Tuning an antibody against a bacterial flavoprotein domain-containing protein

The target is a bacterial flavoprotein domain-containing protein, with this sequence: MRFDKFSFGFLQIDGSTYEHDVVIDHGEIRKRKKRPLSVEEDIPWKCHRLVVGTGAYGKLPVMKEVRRKAERHKVKLVILPTIKAIKALQQGSEDTNAILHVTC

The starting antibody Fv, its heavy chain (HC) and light chain (LC) each numbered sequentially: VH: EVQLLESGGGLVQPGGSLRLSCAASGFSISKYIMGWVRQAPGKGLEWVSSIFGSGGSTYYADSVKGRFTISRDNSKNTLYLQMNSLRAEDTAVYYCAKRRGKYSGDAGLYWGQGTLVTVSS VL: DIQMTQSPSSLSASVGDRVTITCRASQYLLNGINWYQQKPGKAPKLLIYSATSLESGVPSRFSGSGSGTDFTLTISSLQPEDFATYYCQQYVTPEFTFGQGTKVEIK

In silico complex, binder last:
């Protein structure tokens, strides 16, 4: 999986463009709504590491229950501004899922 | 084919107001991120403000926040910058700028020719 | 905010010289920078977008390189029309932050 471009409101992965938040689950990409990240959302827990990109400004709220559930599932939760999340995903992605917020 | 024509610059006293206009042609401004960039005499380029196509979200440099307002009229295909409480340090050529790509990551800017704003007592 | 630092602030060069200008970002940008040329009394002109992509109509002697935080504009053989000021610009955030510029002067 290659991250080609990122800017506010825009993400390009493997030549495909996304102008919305995405979830990356075992290399498959789906849309998510622009909302605080909560345990009520379909979070791709079946991984050793979940990378959460919190937007260009790092403003996406991640609810406390998400962190607690990550601990129960023994998932390493990495929360970073989206540009830094992309850097982390490029440096290693084995058994890694992601949730990337692309705006604030 | 793409044209950006700024107007509304001029001489104004400190504390005064001006409204800049940027008439766009060859594209629809509603589809693109638009902005204002200024250049003081003999100085570098300074971003002033941006407005996003979808949703119309606006962003401002700290130096102008609370004093300047970016807006657009999609029916007239025109971008505006309302400048209030003007200061001597706002003296600059003001450029209208258009993102190269629509909402895409092709984020280079195309520029108008600029309009001079002089704030002098 | 993201800070963009260009080096050098100015340089003197002769026609035919190879010129390199660097731009350093205070934060990781991936490839989120552009390069502009500006001549006195004129609006800036886009040369390079997305760090390495040459804009249509720009001579092939211009090239961009780098990723992350360190970026370079290269002019492989300077021509008389290339004496200008060059700016880098980040576009990862809405603030469209510019470097302070590099003035390229005739020697």
């Amino acid at each position: 999986m290659r991250f080609d471009k990122f800017s506010f409101g825009f993400l390009q992965i493997d030549g495909s463009t996304y102008e919305h938040d995405v979830v990356i689950d075992h290399g498959e990409i789906r849309k998510r709504k622009k909302r605080p990240l909560s345990v009520e959302e379909d979070i791709p827990w079946k991984c050793h590491r979940l990378v959460v990109g919190t937007g260009a400004y790092g403003k996406l709220p991640v609810m406390k229950e998400v962190r607690r559930k990550a601990e129960r599932h023994k998932v390493k939760l990495v929360i970073l501004p989206t540009i830094k999340a992309i850097k982390a995903l490029q440096q290693g992605s084995e058994d890694t899922n992601a949730i990337l917020h692309v705006t604030c | 084919e793409v044209q950006l024509l700024e107007s509304g610059g001029g001489l104004v006293q400190p504390g005064g107001s001006l409204r800049l206009s940027c008439a766009a042609s060859g594209f629809s401004i509603s589809k693109y991120i638009m902005g204002w960039v200024r250049q003081a005499p003999g100085k570098g380029l300074e971003w002033v403000s941006s407005i996003f196509g979808s949703g119309g979200s606006t962003y401002y440099a700290d130096s102008v926040k609370g004093r300047f307002t970016i807006s657009r009229d999609n029916s007239k295909n025109t971008l505006y910058l309302q400048m209030n409480s003007l200061r001597a340090e706002d003296t600059a050529v003001y450029y209208c700028a258009k993102r190269r790509g629509k909402y895409s990551g092709d984020a280079g800017l195309y520029w108008g020719q600029g309009t001079l704003v002089t704030v002098s007592s | 905010d993201i800070q963009m630092t260009q080096s050098p602030s100015s340089l003197s060069a002769s026609v035919g010289d190879r010129v390199t200008i660097t731009c350093r970002a205070s934060q990781y940008l991936l490839n989120g920078i552009n390069w502009y040329q500006q001549k006195p009394g004129k609006a800036p002109k886009l040369l390079i977008y997305s760090a390495t992509s040459l804009e249509s109509g720009v001579p092939s002697r211009f090239s961009g390189s780098g990723s992350g935080t360190d970026f370079t504009l290269t002019i492989s053989s300077l021509q008389p029309e290339d004496f200008a000021t060059y700016y880098c610009q980040q576009y990862v955030t809405p603030e469209f932050t510019f470097g302070q510029g590099t003035k390229v002067e005739i020697k």

All structures and effects on binding here come from computation, not experiment.

The first round tries LC V92E, and the computed result is weaker binding. In the third LC loop, V92 rests against target F6 and forms a backbone-to-backbone hydrogen bond with target F8. Glutamate yields no reliable model of the complex, probably because a charge is costly to bury beside an aromatic ring.

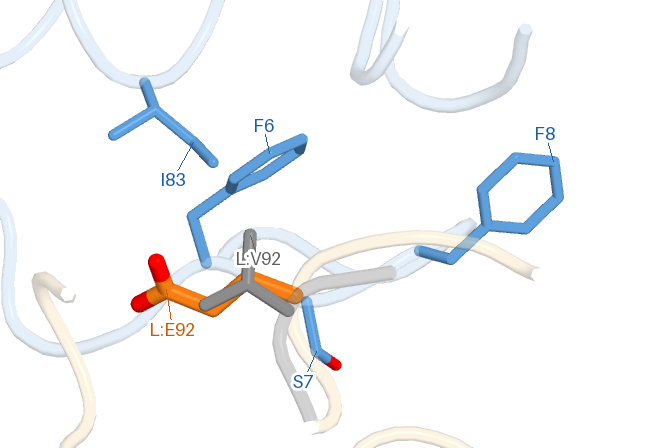
LC V92E near target F6, S7, F8 and I83, with the old side chain gray, the new one orange and the target blue. Here and below, any dashes link polar atoms that lie close in one sampled model; only those that persist from model to model count as bonds in the text.

Introducing LC Y28F is a predicted improvement. In the first LC loop, Y28 lies against target helix residues I83 and K87 and hydrogen-bonds to target Q90. Phenylalanine keeps the packing but loses the bond, so the contacts don't explain the gain, though they suggest the ring matters more than its hydroxyl. F28 is carried forward.

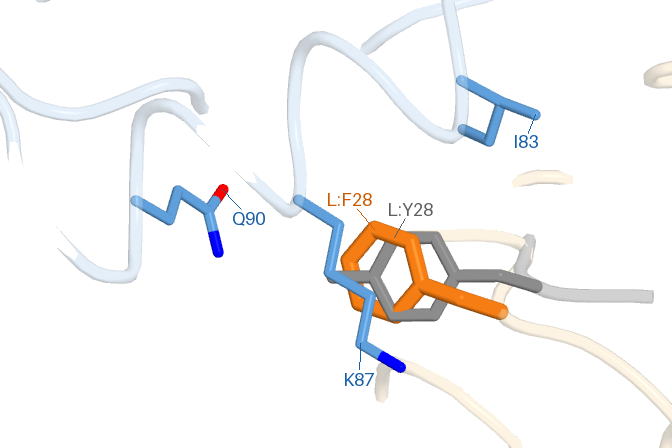
LC Y28F beside target I83, K87 and Q90.

The next variant, LC N31F, seems likely to bind far less strongly than the best design so far. N31 touches target K5, and in the starting design it hydrogen-bonds to the backbone of target D4. Phenylalanine leaves the binder without a dependable pose, perhaps because a bulky, nonpolar ring fits poorly against this polar stretch.

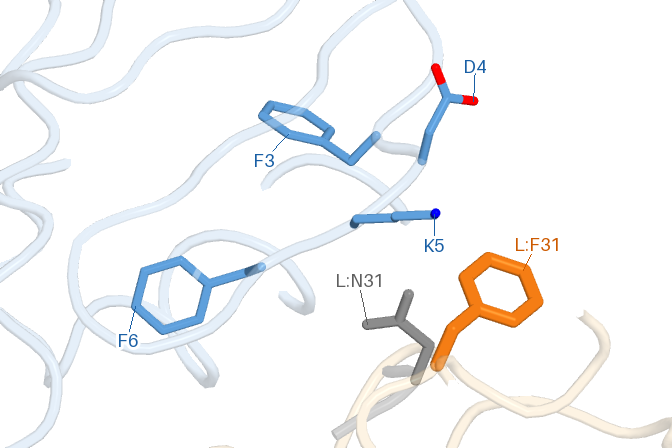
LC N31F with target F3, D4, K5 and F6.

With LC T93Q, the binder is expected to grip more loosely. T93 only grazes target A56 and Y57, and with glutamine the model cannot settle on a placement. A polar amide may be a poor partner for a methyl group and an aromatic ring.

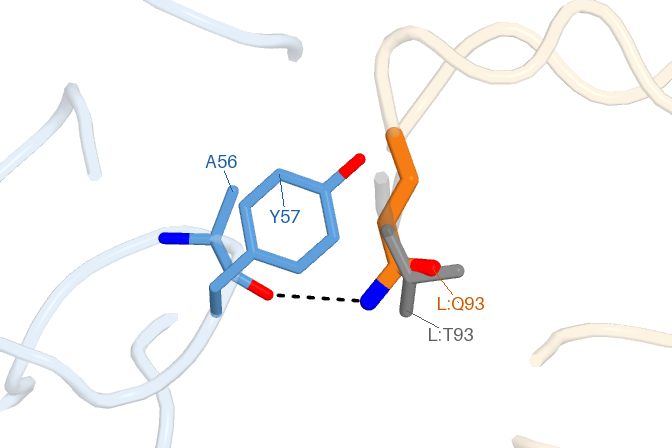
LC T93Q next to target A56 and Y57.

As for HC F52G, HC Y103I, LC S53T and LC F96S together, the prediction is much looser binding. Of the four, only HC Y103 has a steady contact in the best design so far, against target E19. The variant has no convincing pose. Removing three aromatic rings could undermine the loops' shapes, but no single substitution can be blamed.

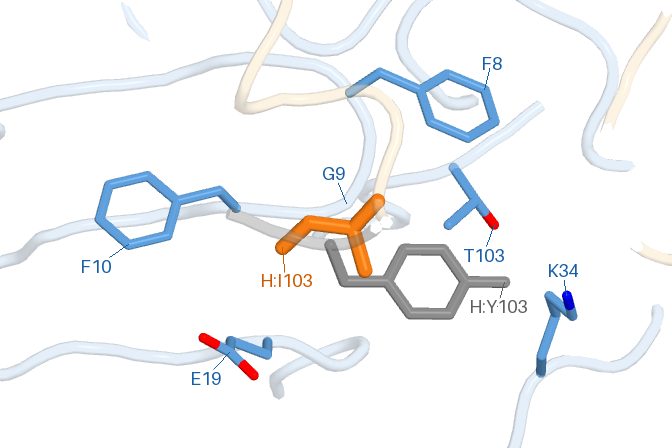
HC Y103I, with the variant laid onto the earlier pose, near target F8, F10 and E19.

For this complex, LC V92P is computed to reduce affinity sharply. Valine here nestles against target F6 and I83, while proline gives no trustworthy pose. Although nonpolar, proline constrains the backbone and lacks an amide hydrogen, so it may disrupt the pairing with target F8 seen in the starting design.

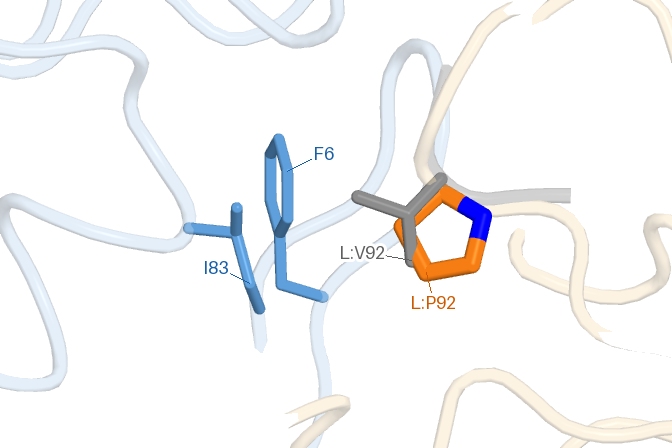
LC V92P beside target F6 and I83.

For LC T93L, the calculation gives tighter binding. Where threonine merely brushes target A56 and Y57, leucine packs against both. Since the similarly sized glutamine fares worse, the benefit probably comes from nonpolar surface as well as reach. L93 joins the design.

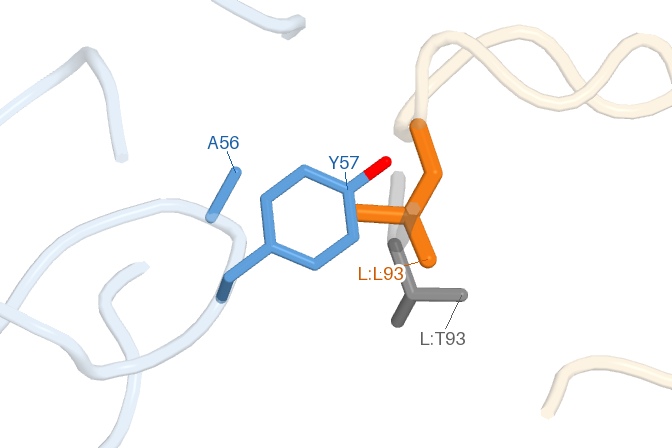
LC T93L with target A56 and Y57.

Introduced together, HC G105F and LC E95L are a large predicted setback. G105, in the third HC loop, lightly touches target K5 and F10, and LC E95 skims target Y57. The pair cannot be placed with confidence. A ring may not fit where glycine sits, or the glutamate may matter more than its contact suggests.

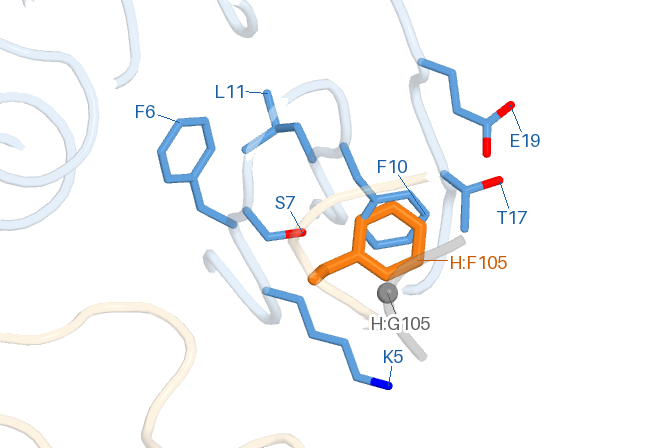
HC G105F, with the variant laid onto the earlier pose, near target K5, S7 and F10.

It appears from the model that LC P94H binds far less strongly than the best design so far. P94 sits against two target aromatics, F8 and Y57, and histidine leaves no credible pose. Proline likely supplies both a compact nonpolar surface and a fixed bend in the loop.

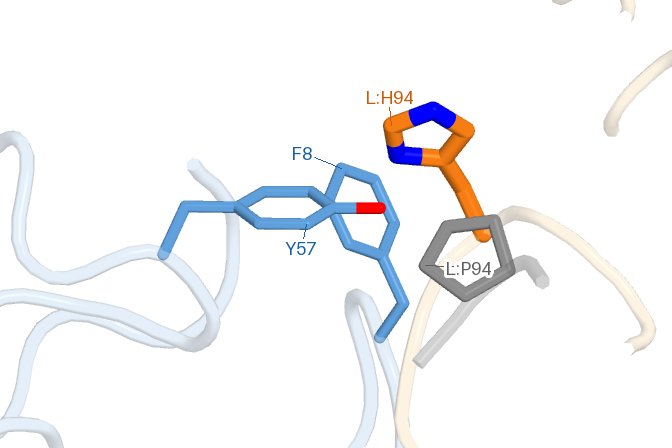
LC P94H beside target F8 and Y57.

Once LC V92S and LC E95F are made, the predicted grip is much looser. V92 has its packing with target F6 and I83 and its backbone bond to target F8, while E95 hardly meets target Y57. The variant's placement is uncertain. Serine's loss of nonpolar bulk would fit the other results at position 92, but its effect cannot be separated from that of E95F.

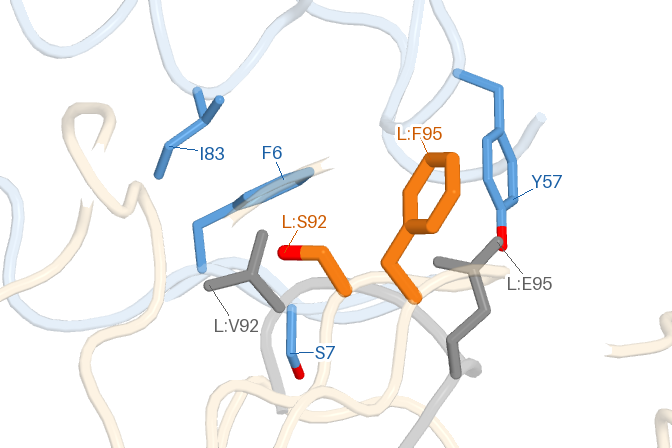
LC V92S and E95F, laid onto the earlier pose, with target F6, S7, Y57 and I83.

Turning to HC F52I with HC Y103N, the model has this pair binding more tightly. Isoleucine, in the second HC loop, preserves phenylalanine's contact with target F8, while asparagine gives up tyrosine's contact with target E19. The gain has no evident source in these contacts. Both substitutions are kept.

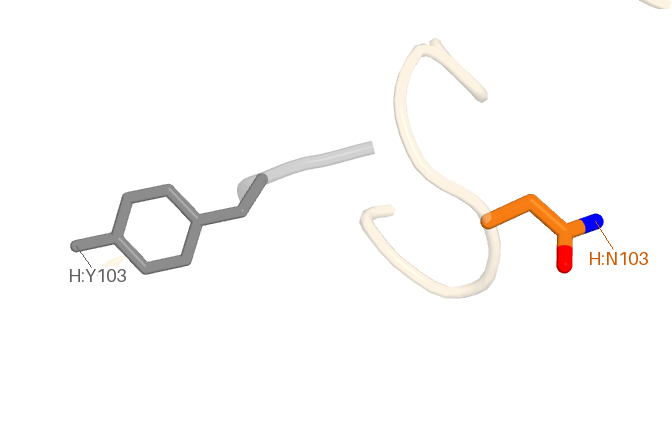
HC Y103N, with the old binder laid onto the new pose and no target residue close enough to draw.

Combining HC G55D with LC Y91D enhances the predicted affinity. HC position 55 makes no lasting contact before or after. LC Y91 leans on target S7, whereas aspartate forms a salt bridge with target K5. Elsewhere, HC K102 gains packing against target F10, and LC V92 loses its contact with target I83. Pairing opposite charges is a plausible reason for the gain, though neither substitution is tested alone. Both carry forward.

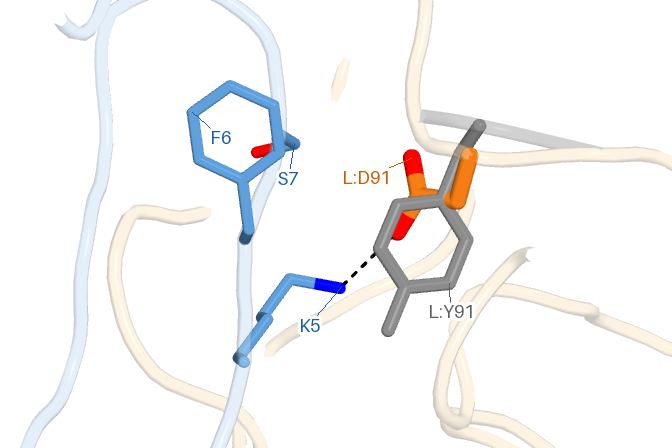
LC Y91D near target K5, F6 and S7.

The computed result for HC I33L, HC I52F, HC S54K and LC F28Y together is tighter binding. HC position 33 loses its contact with target F8, while the restored HC F52 still rests on that ring. HC K54 hydrogen-bonds to the backbone of target E19, where serine had no steady partner. LC Y28 keeps its packing on the helix and regains its bond to target Q90.

Beyond these sites, HC D55 now forms a salt bridge with target K34, and HC R99 hydrogen-bonds to target S7 and lies against target F10. The wider polar network may explain the gain, but the credit is shared, and all four substitutions stay.

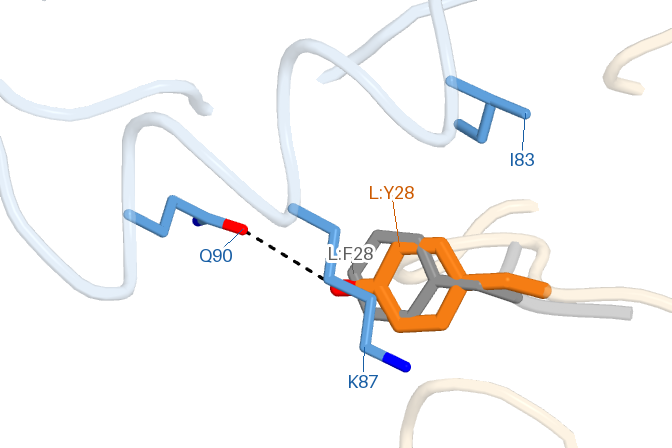
LC F28Y beside target I83, K87 and Q90.

Introducing LC P94G is a major setback for predicted binding. Glycine makes a backbone hydrogen bond to target Y57 but gives up proline's packing against that residue and target F8. HC R99 also loses target F10, and HC K102 loses its packing and salt bridge with target E19. As with histidine, the result suggests that proline's shape and rigidity help seat the whole binder.

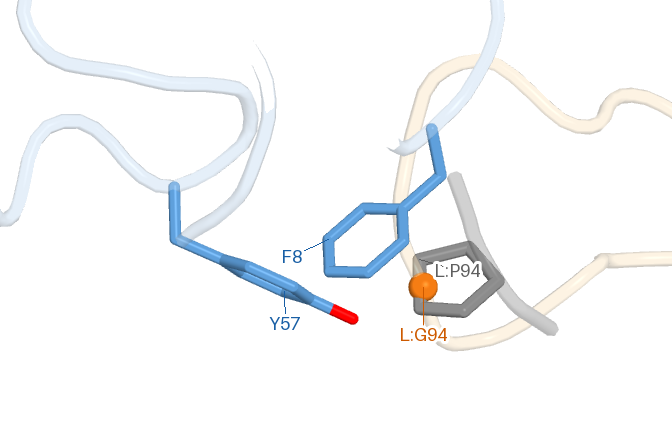
LC P94G with target F8 and Y57.

The variant with LC L30F and LC L93R seems, by prediction, to bind far less strongly. L30 touches target K5, and L93 covers target A56 and Y57. With both replaced, no reliable pose emerges. Arginine puts a charge on a patch that appears to prefer leucine, and phenylalanine may crowd its site, so either could be responsible.

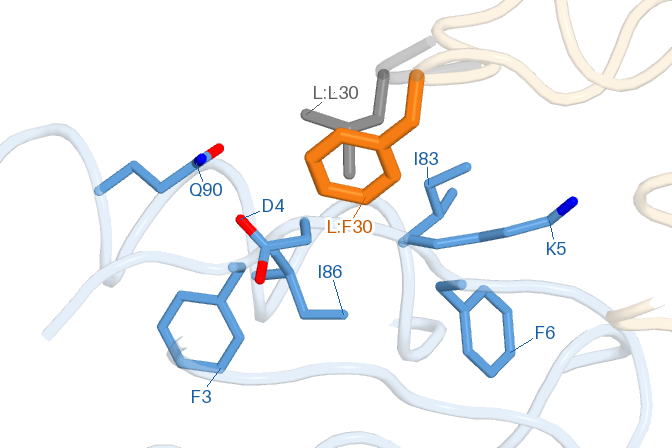
LC L30F near target F3, K5, F6 and I83.

With HC K54R, the binder is expected to grip about as tightly as the best design so far. Arginine retains lysine's bond to the backbone of target E19 and adds one to the backbone of target G9. HC G101 gains a backbone bond to target Q12, and HC A107 meets target K5. The extra contacts bring no clear benefit, suggesting that either long, positive side chain serves. K54 stays.

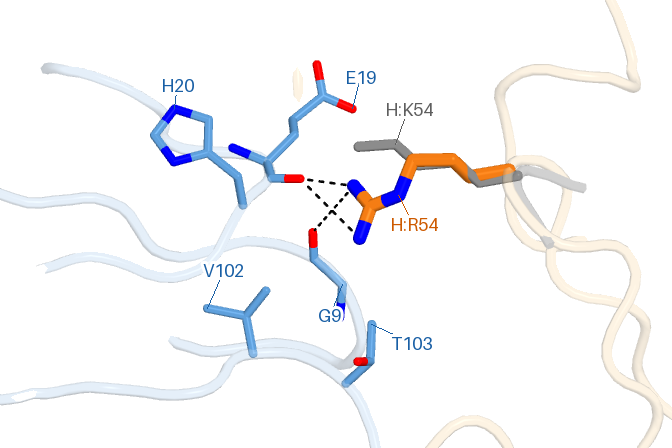
HC K54R beside target G9 and E19.

As for LC L30D, predicted binding is essentially unchanged. Leucine's contact with target K5 gives way to aspartate's with target I83, and LC Y28 loses its bond to target Q90. Aspartate forms no salt bridge with K5, and the position apparently tolerates a small charged residue. L30 is retained.

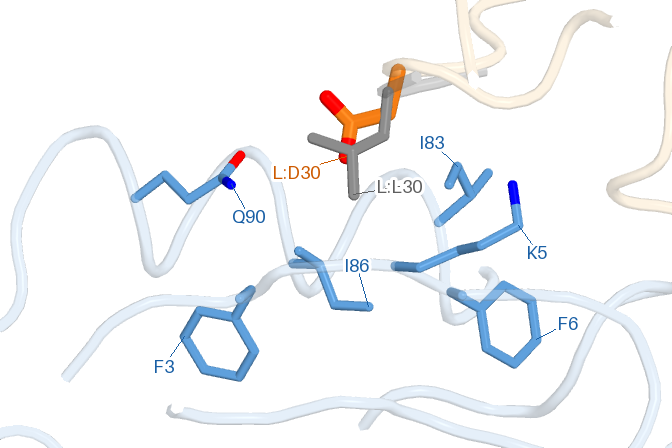
LC L30D near target K5, I83 and Q90.

The best design overall comes from the round combining HC I33L, HC I52F, HC S54K and LC F28Y. It has a confidently modelled interface and is predicted to bind far better than the start. Its net changes are HC I33L, S54K, G55D and Y103N, plus LC Y91D and T93L.

Its sequence is: VH: EVQLLESGGGLVQPGGSLRLSCAASGFSISKYLMGWVRQAPGKGLEWVSSIFGKDGSTYYADSVKGRFTISRDNSKNTLYLQMNSLRAEDTAVYYCAKRRGKNSGDAGLYWGQGTLVTVSS VL: DIQMTQSPSSLSASVGDRVTITCRASQYLLNGINWYQQKPGKAPKLLIYSATSLESGVPSRFSGSGSGTDFTLTISSLQPEDFATYYCQQDVLPEFTFGQGTKVEIK

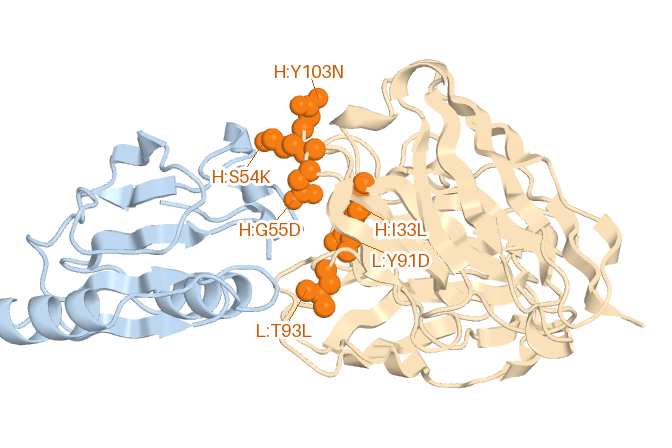
The final complex, with the target pale blue, the binder pale orange and the side chains that differ from the start as orange spheres.

Against this target, the predictions favor a snug, nonpolar third LC loop. That means valine at 92 against target F6 and I83, its backbone paired with target F8, leucine at 93 on target A56 and Y57, and proline at 94 against target F8 and Y57. An aromatic ring at LC 28 suits target I83 and K87, and both phenylalanine and isoleucine at HC 52 can cover target F8.

Around this core, the favored design uses complementary charges, although their separate contributions are untested. LC D91 meets target K5, HC D55 meets target K34, and HC K102 meets target E19. HC R99 and LC N31 add hydrogen bonds, as does lysine or arginine at HC 54.

The predictions argue against polar or charged side chains at LC 92 and 93, proline at LC 92, replacing LC P94, and a bulky ring at LC 31. Rings at LC 30 or HC 105 and nonpolar replacements for LC E95 also call for caution, though these appear only in combinations.